# Shaping a nanobody against a cyclophilin-like protein

The target is a bacterial cyclophilin-like domain-containing protein, possibly just one domain of it. Its site spans strands and adjoining loops, with a mix of nonpolar, aromatic and charged side chains.

Target sequence: MKKMKITANDRHFTANLEENATTAALLSQLPLTLPMLNLYNRELTYRFQQALPANEAHTTGYAVGDIAYWTPRHSLVIFYEQTGEVISNLQKIGHINAGDLKQFRSSRNIKMQFEED

The binder is a 126-residue nanobody with three recognition loops, CDR1 to CDR3.

Starting sequence: EVQLVESGGGVVQPGGSLRLSCAASGFTFKDDLMYWYRQAAGIERELIASIIDERDIYYVKSVKGRFTISRDNSENTMYLQMNSLRAEDTGLYYCAKDKFFDTEFGDYPADDFLYWGQGTLVTVSS

Here is the predicted structure of the unmutated complex.
Amino acid sequence: MKKMKITANDRHFTANLEENATTAALLSQLPLTLPMLNLYNRELTYRFQQALPANEAHTTGYAVGDIAYWTPRHSLVIFYEQTGEVISNLQKIGHINAGDLKQFRSSRNIKMQFEED
Amino acid sequence: EVQLVESGGGVVQPGGSLRLSCAASGFTFKDDLMYWYRQAAGIERELIASIIDERDIYYVKSVKGRFTISRDNSENTMYLQMNSLRAEDTGLYYCAKDKFFDTEFGDYPADDFLYWGQGTLVTVSS
């Protein structure tokens, strides 16, 4: 199982990654430093200019800690809160299994570093 | 160059209404994600509404049911209709747009992820 290390404001997170075309494309671009918008008291998001491949996108909900690719706007999304909206066309990338996600509730945008672990 | 210009702020009594406008230029406005933020004195800017199109709209809980965001793509203008205004709605209102496509992939300014207008002041007082 592949893992990804995420660093934000000197805090460290680890995610387990799904094996799919989207994660393979993301990993091929690592390391990345991305300006993540903090939106909706729910998510951190970055919109890629070029689409990533995504052939398993679903409308099945999300959980706190999920990392997903939202196909309509080429967006990498990290969910830190469950607010109950149903979001269509989410390709699961992985899930954060270590780190304190509650600190993202501050509504601040944040620069995040992504590295293969 | 991206430019965002807010207008329509003013002084209004509690329970009153105002309509804000955000004139946009320097990018492809149609169906691009746009935001309204507000800032009360001594507080960080707060996201209050966002819009892609009429089906993809967000409101923060404190304004949901009272404020309506909309856009007119032919006029490159976003609007915020504010009804049932309360004293706690007093503040400087900004429109904003993300910078995701203005820099090379992976090379972004450290602290400035949004373009901002200059703001328009809304004062709710009796």

All structures and outcomes here are computed rather than measured, so real binding may differ. Numbering runs sequentially along each chain, not by an antibody scheme. Every change is to the binder, and each variant is made from, and compared with, the best design so far.

## CDR3 and its neighbouring loops

Q: The starting design has no reliable placement on the target, so its contacts are unknown. Does removing aromatic rings with Y35A in CDR1 and F100N, F101D and F113L in CDR3 affect binding?

A: It seems to: predicted binding weakens. The variant cannot be placed reliably either, so contacts offer no explanation.

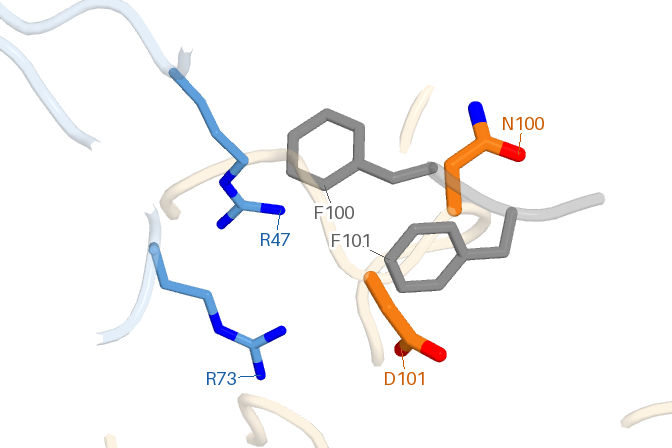
F101D and F100N near target R47 and R73, with the old binder overlaid on the new pose, old side chains gray, new ones orange and target residues blue. Dashes in these pictures mark polar contacts in a single prediction; some don't hold up in repeat predictions, and the text doesn't count them.

Q: Is the variant with R55K in CDR2 and F100W in CDR3 better, worse or the same?

A: Worse, by prediction. Lysine keeps the charge and tryptophan enlarges the ring, but neither can be singled out.

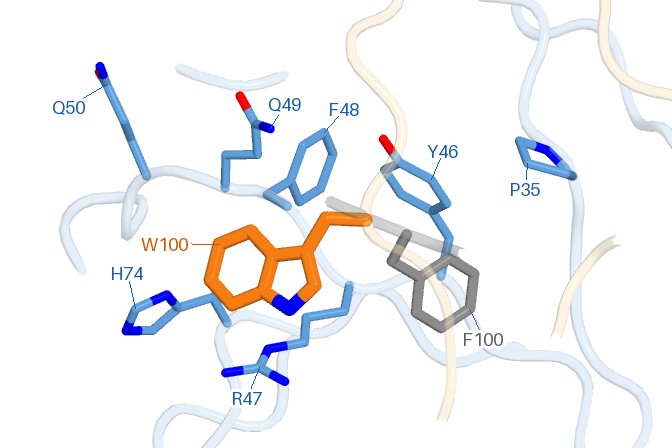
F100W near target P35, Y46, R47 and Q49.

Q: Are F100Q, F101G, F105Y and D111E, which make CDR3 less oily, a gain or a loss?

A: Seemingly a wash for predicted binding, and the placement remains uncertain.

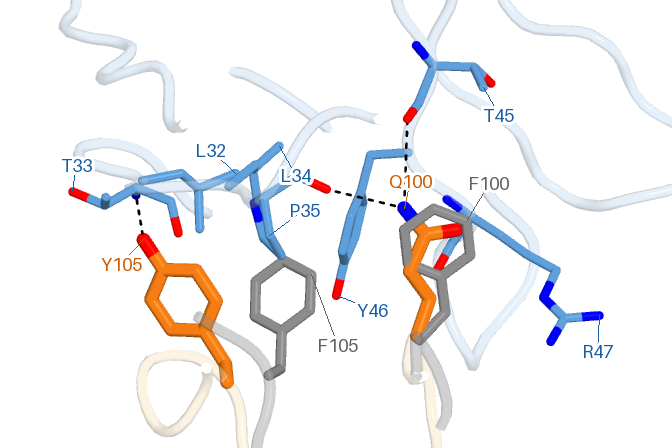
F100Q and F105Y near target L34, P35, Y46 and R47.

Q: With S50R in CDR2 and F100Q, is binding tightened or loosened?

A: Loosened, in the model. Arginine adds bulk and charge in place of a small serine, but no dependable structure shows whether that is the cause.

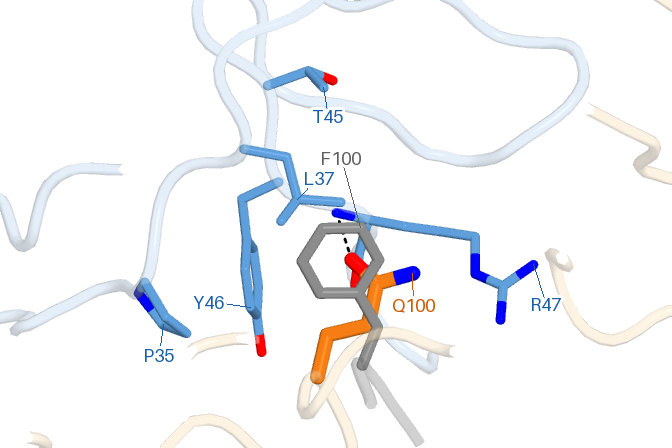
F100Q near target P35, L37, Y46 and R47.

Q: What do F101G and F105Y alone, removing one CDR3 ring and adding a hydroxyl to another, do to affinity?

A: They have no discernible effect on predicted affinity.

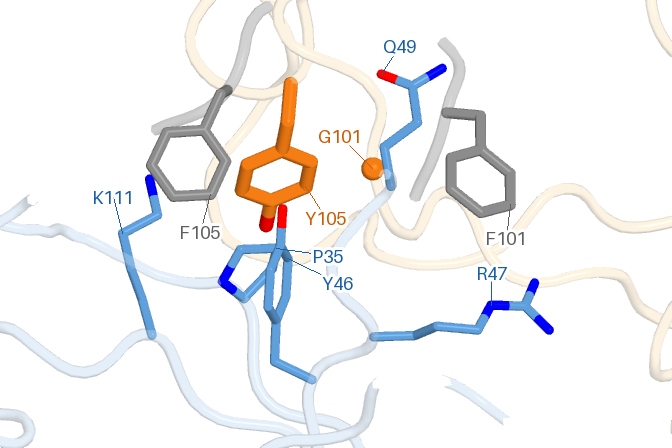
F105Y and F101G near target P35, Y46, R47 and K111, with the old binder overlaid on the new pose.

Q: Does pairing I52L in CDR2 with F100W affect binding?

A: It doesn't appear to. Predicted binding is about level, still without a settled placement.

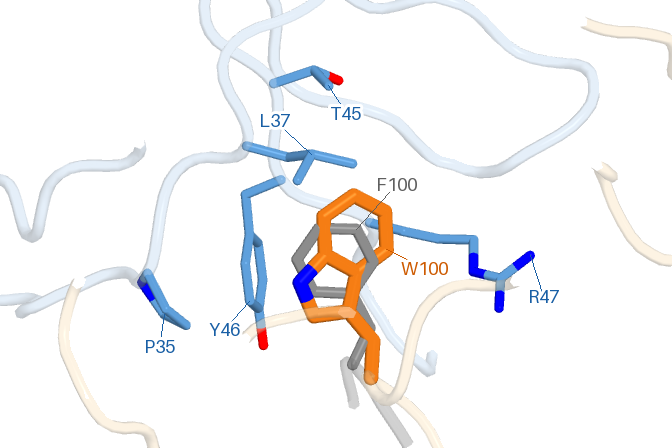
F100W near target P35, L37, Y46 and R47.

Q: D98Q removes a negative charge from CDR3, and L114E adds one farther along. Is this better, worse or the same?

A: Worse, as computed, with no trustworthy contacts to explain why. The starting design remains the best so far.

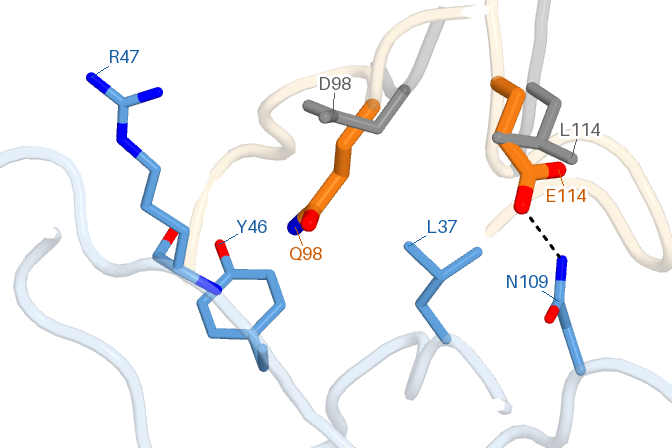
D98Q and L114E near target L37, Y46, R47 and N109.

Q: Is L33M in CDR1, together with F100Q, G106E and F113L in CDR3, a gain or a loss?

A: A large predicted gain, and all four changes are carried forward. The binder now has a definite placement. Its L113 rests against target P35, L37 and N109, and its E106 forms a backbone hydrogen bond with target K111. Binder M33 only grazes target Y40, R47, W70 and R73, while binder Q100 brushes Q49.

Leucine plausibly suits the nonpolar patch at P35 and L37. However, F113L and F100Q both appear in earlier variants that bring no gain, so the credit belongs to the combination.

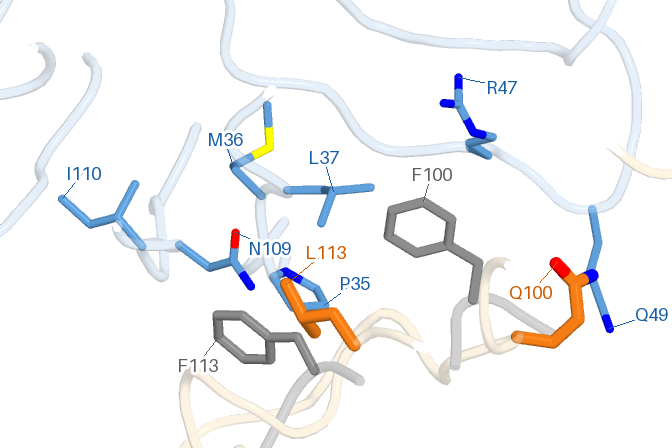
F113L and F100Q near target P35, L37, Q49 and N109.

## Packing around target P35, W70 and Y40

Q: In CDR3, T103 lies against target L34, and F105 against target P35. With T103S and F105M, is binding tightened or loosened?

A: Seemingly neither, in the prediction, so the changes are not kept. S103 skims target L32, T33 and Y46, and M105 finds no lasting contact. The packing given up probably contributes little.

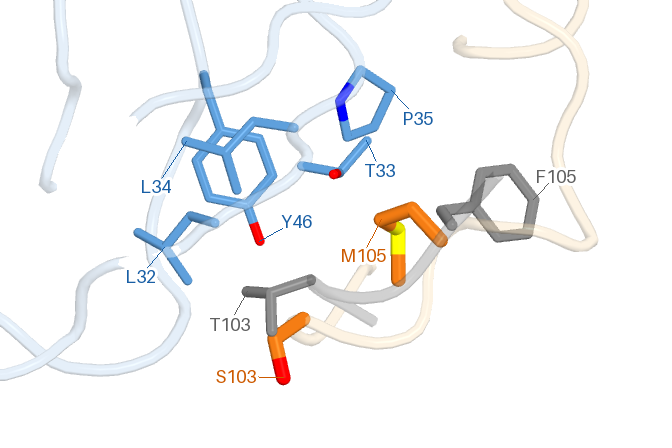
T103S and F105M near target L32, T33, L34, P35 and Y46.

Q: Binder I52 leans on target R73, and Y108 in CDR3 on target P35. What do I52L and Y108F do to affinity?

A: Predicted affinity rises greatly, and both are kept. L52 reaches target W70 as well as R73, whereas F108 has no stable contact. Elsewhere, binder Q100 settles against target Q49, and binder E106 loses its bond to K111.

Leucine's different branching may fit the tryptophan ring better. Still, neither change is tested alone, and I52L brings no gain alongside F100W in the starting design.

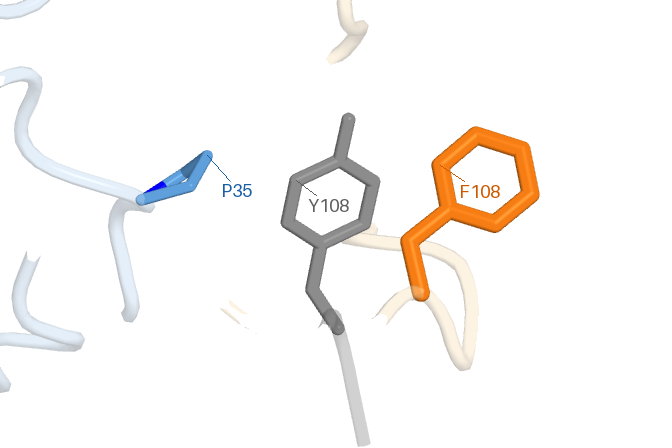
Y108F near target P35.

Q: Y58 in CDR2 sits against target Y40. Binder F101 touches target P35 and makes a backbone hydrogen bond with Y46. Do Y58W and F101G affect binding?

A: They seem to: predicted binding improves, and both are carried forward. W58 keeps the Y40 contact and adds a hydrogen bond to target E85. G101 bonds backbone to backbone with target R47, while binder Q100 leaves Q49.

Tryptophan's ring NH suits a carboxylate, and glycine may let the loop bend toward the target strand. F101G brings no gain in earlier variants, so any benefit probably depends on its surroundings.

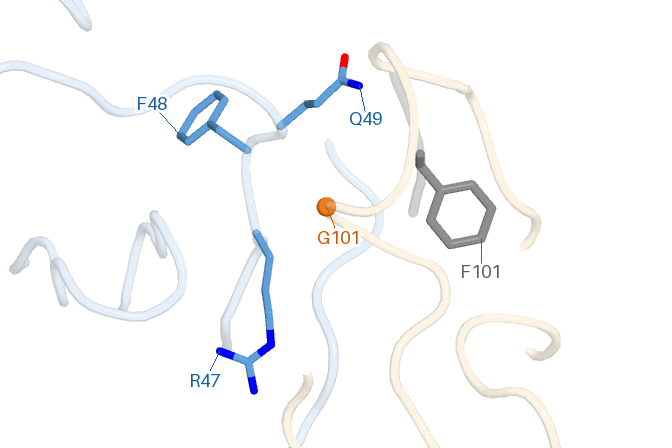
F101G near target R47, F48 and Q49, with the old binder overlaid on the new pose.

## Hydrogen bonds around target R47 and Y40

Q: Binder W58 engages target Y40 and E85. Binder Q100 hydrogen-bonds to the backbone of target P35 and R47 and lies against Y46 and R47. Is W58Y with Q100W better, worse or the same?

A: Predicted to be worse. Y58 touches Y40 and E85 without the hydrogen bond, W100 retains only packing against R47, and binder G101 loses its backbone bond. Tryptophan cannot both donate and accept hydrogen bonds as glutamine's amide does, which may explain part of the loss.

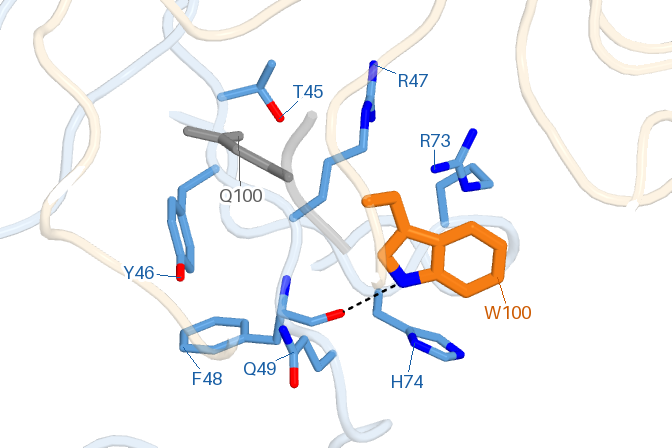
Q100W near target Y46, R47, Q49 and R73.

Q: In CDR1, D31 grazes target R73, while Y35 rests on target L39 and hydrogen-bonds to R47. Are D31E and Y35H a gain or a loss?

A: Seemingly a loss in modelled binding. E31 still just grazes R73, and H35 only brushes L39 and Y40. Binder S50 loses its hydrogen bond to target Y40, and binder D98 loses its packing against R47 and its salt bridge with R73. Histidine may be too short to do tyrosine's job.

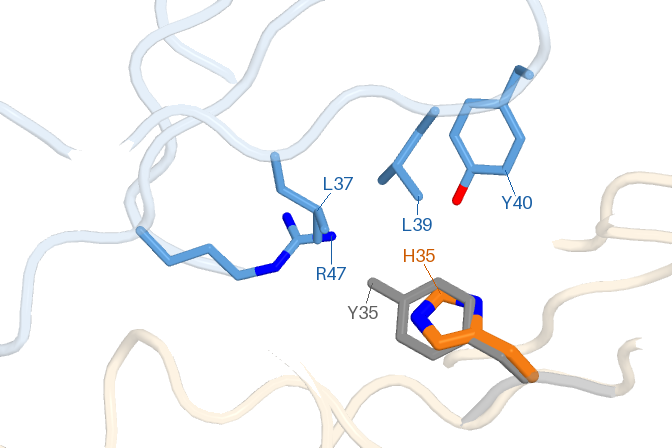
Y35H near target L37, L39, Y40 and R47.

Q: Binder D31 lightly touches target R73, as binder F105 does T33 and Y46. Binder W58 engages Y40 and E85, and G101 pairs with R47. With D31N, W58Y, G101Y and F105R, is binding tightened or loosened?

A: Loosened, by the look of the prediction. N31 gains a backbone hydrogen bond with R73, binder L52 reaches target P72, and R105 has no steady partner. Y58 keeps only Y40, and Y101 trades the R47 bond for packing against P35. The lost bonds to E85 and R47 may outweigh the additions.

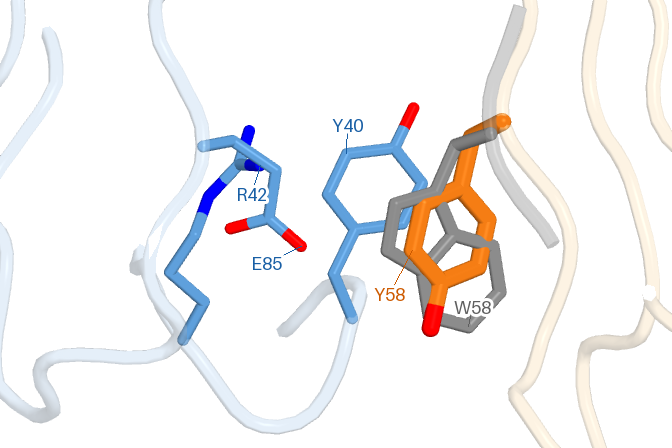
W58Y near target Y40, R42 and E85.

## Target L37, L39 and the surrounding loops

Q: In CDR3, E104 makes a backbone hydrogen bond with target Q49, and L114 sits against target L37. What do E104A and L114A do to affinity?

A: Predicted affinity falls sharply. Neither alanine holds a contact, and packing is lost between binder L52 and target W70 and between binder D98 and target R47. Alanine is probably too short to cover L37, though E104A may share the blame.

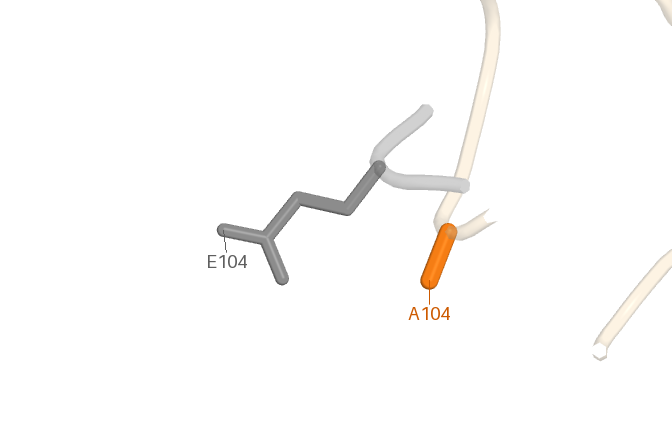
E104A, with the old binder overlaid on the new pose and no target residue near enough to draw.

Q: Binder Y35 contacts target L39 and R47, while binder S50 nestles against target Y40 and hydrogen-bonds to it. Do Y35Q and S50M affect binding?

A: They seem to: predicted binding weakens greatly. Q35 scarcely reaches L39, and M50 touches Y40 without a hydrogen bond. Binder M33 shifts from target W70 to R73, and binder Q100 gains a bond to the T45 backbone. Target R47 loses its packing with binder D98 and has the like charge of binder K97 nearby. Removing both hydroxyl groups plausibly unsettles this polar network.

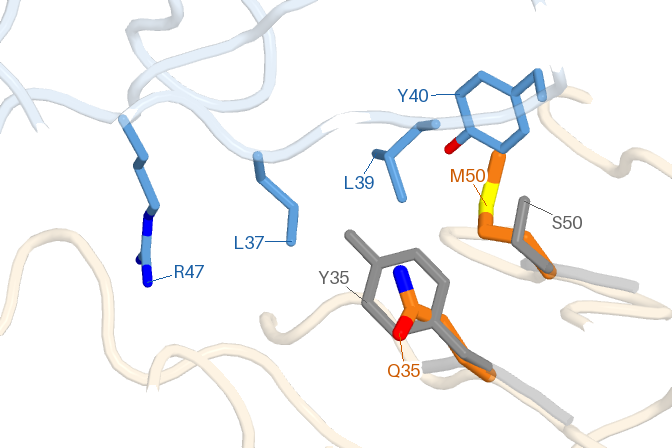
Y35Q and S50M near target L37, L39, Y40 and R47.

Q: Y35E replaces the same tyrosine at target L39 and R47, and T103I replaces a residue that only brushes target Q49. Is this better, worse or the same?

A: Worse, as modelled. E35 forms a salt bridge with R47 but gives up L39, and I103 has no lasting contact. Binder M33 and L52 gain packing, yet target R47 loses its packing with D98 and its backbone bond with G101. An opposite charge apparently does not replace a ring that both packs and bonds.

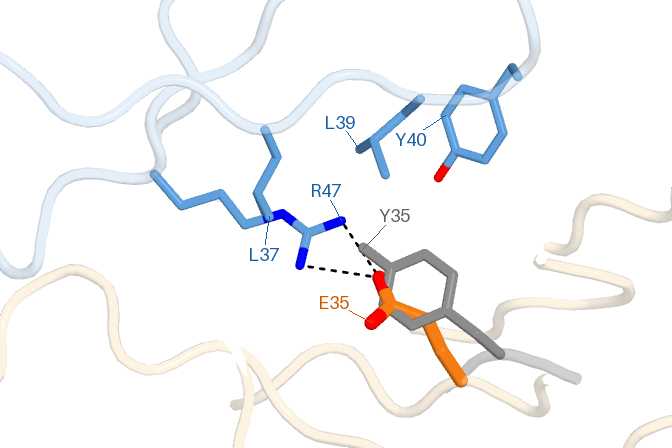
Y35E near target L37, L39, Y40 and R47.

Q: In CDR2, S50 bonds to target Y40, and D56 touches target W70 and bonds to S88. In CDR3, E104 bonds with target Q49, and D107 forms a salt bridge with target K111. Are S50G, D56R, E104L and D107E a gain or a loss?

A: A large predicted loss. The binder can no longer be placed reliably, so contacts cannot identify the cause. Disturbing several polar contacts at once may simply be too much.

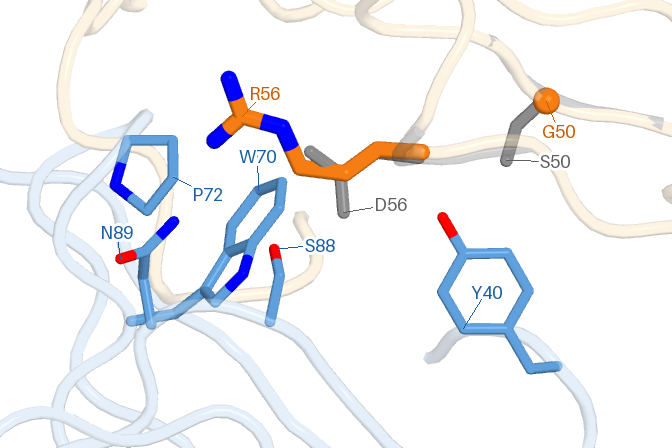
D56R and S50G near target Y40, W70, P72 and S88, with the variant overlaid on the earlier design's pose.

## The whole interface

The best design overall carries L33M, I52L, Y58W, F100Q, F101G, G106E, Y108F and F113L. It is predicted to bind far better than the start, with a confidently modelled interface.

Final sequence: EVQLVESGGGVVQPGGSLRLSCAASGFTFKDDMMYWYRQAAGIERELIASILDERDIWYVKSVKGRFTISRDNSENTMYLQMNSLRAEDTGLYYCAKDKQGDTEFEDFPADDLLYWGQGTLVTVSS

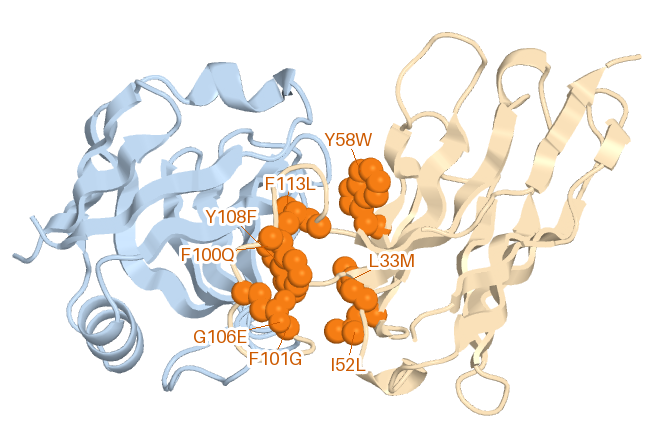
The final complex, with the target pale blue, the binder pale orange and side chains that differ from the start as orange spheres.

The predictions favor a binder that surrounds target R47 with a tyrosine at 35, a glutamine at 100 that bonds to the target backbone, and a glycine at 101 that pairs with it. Acidic side chains meet the target's positive charges: binder D98 pairs with R47 and R73, D32 with R73, and D107 with K111.

They also favor nonpolar packing, with binder L113 and L114 on target L37, and binder M33 and L52 on target W70. Target Y40 is held by the binder's framework L47, a small hydroxyl side chain at 50, and a tryptophan at 58 that also bonds to target E85.

Because the changes come in groups, these individual roles are inferences. With that caution, the predictions argue against replacing binder Y35 with a smaller residue, putting bulk at 50, 100 or 101, shortening L114, or trading established hydrogen bonds for extra packing.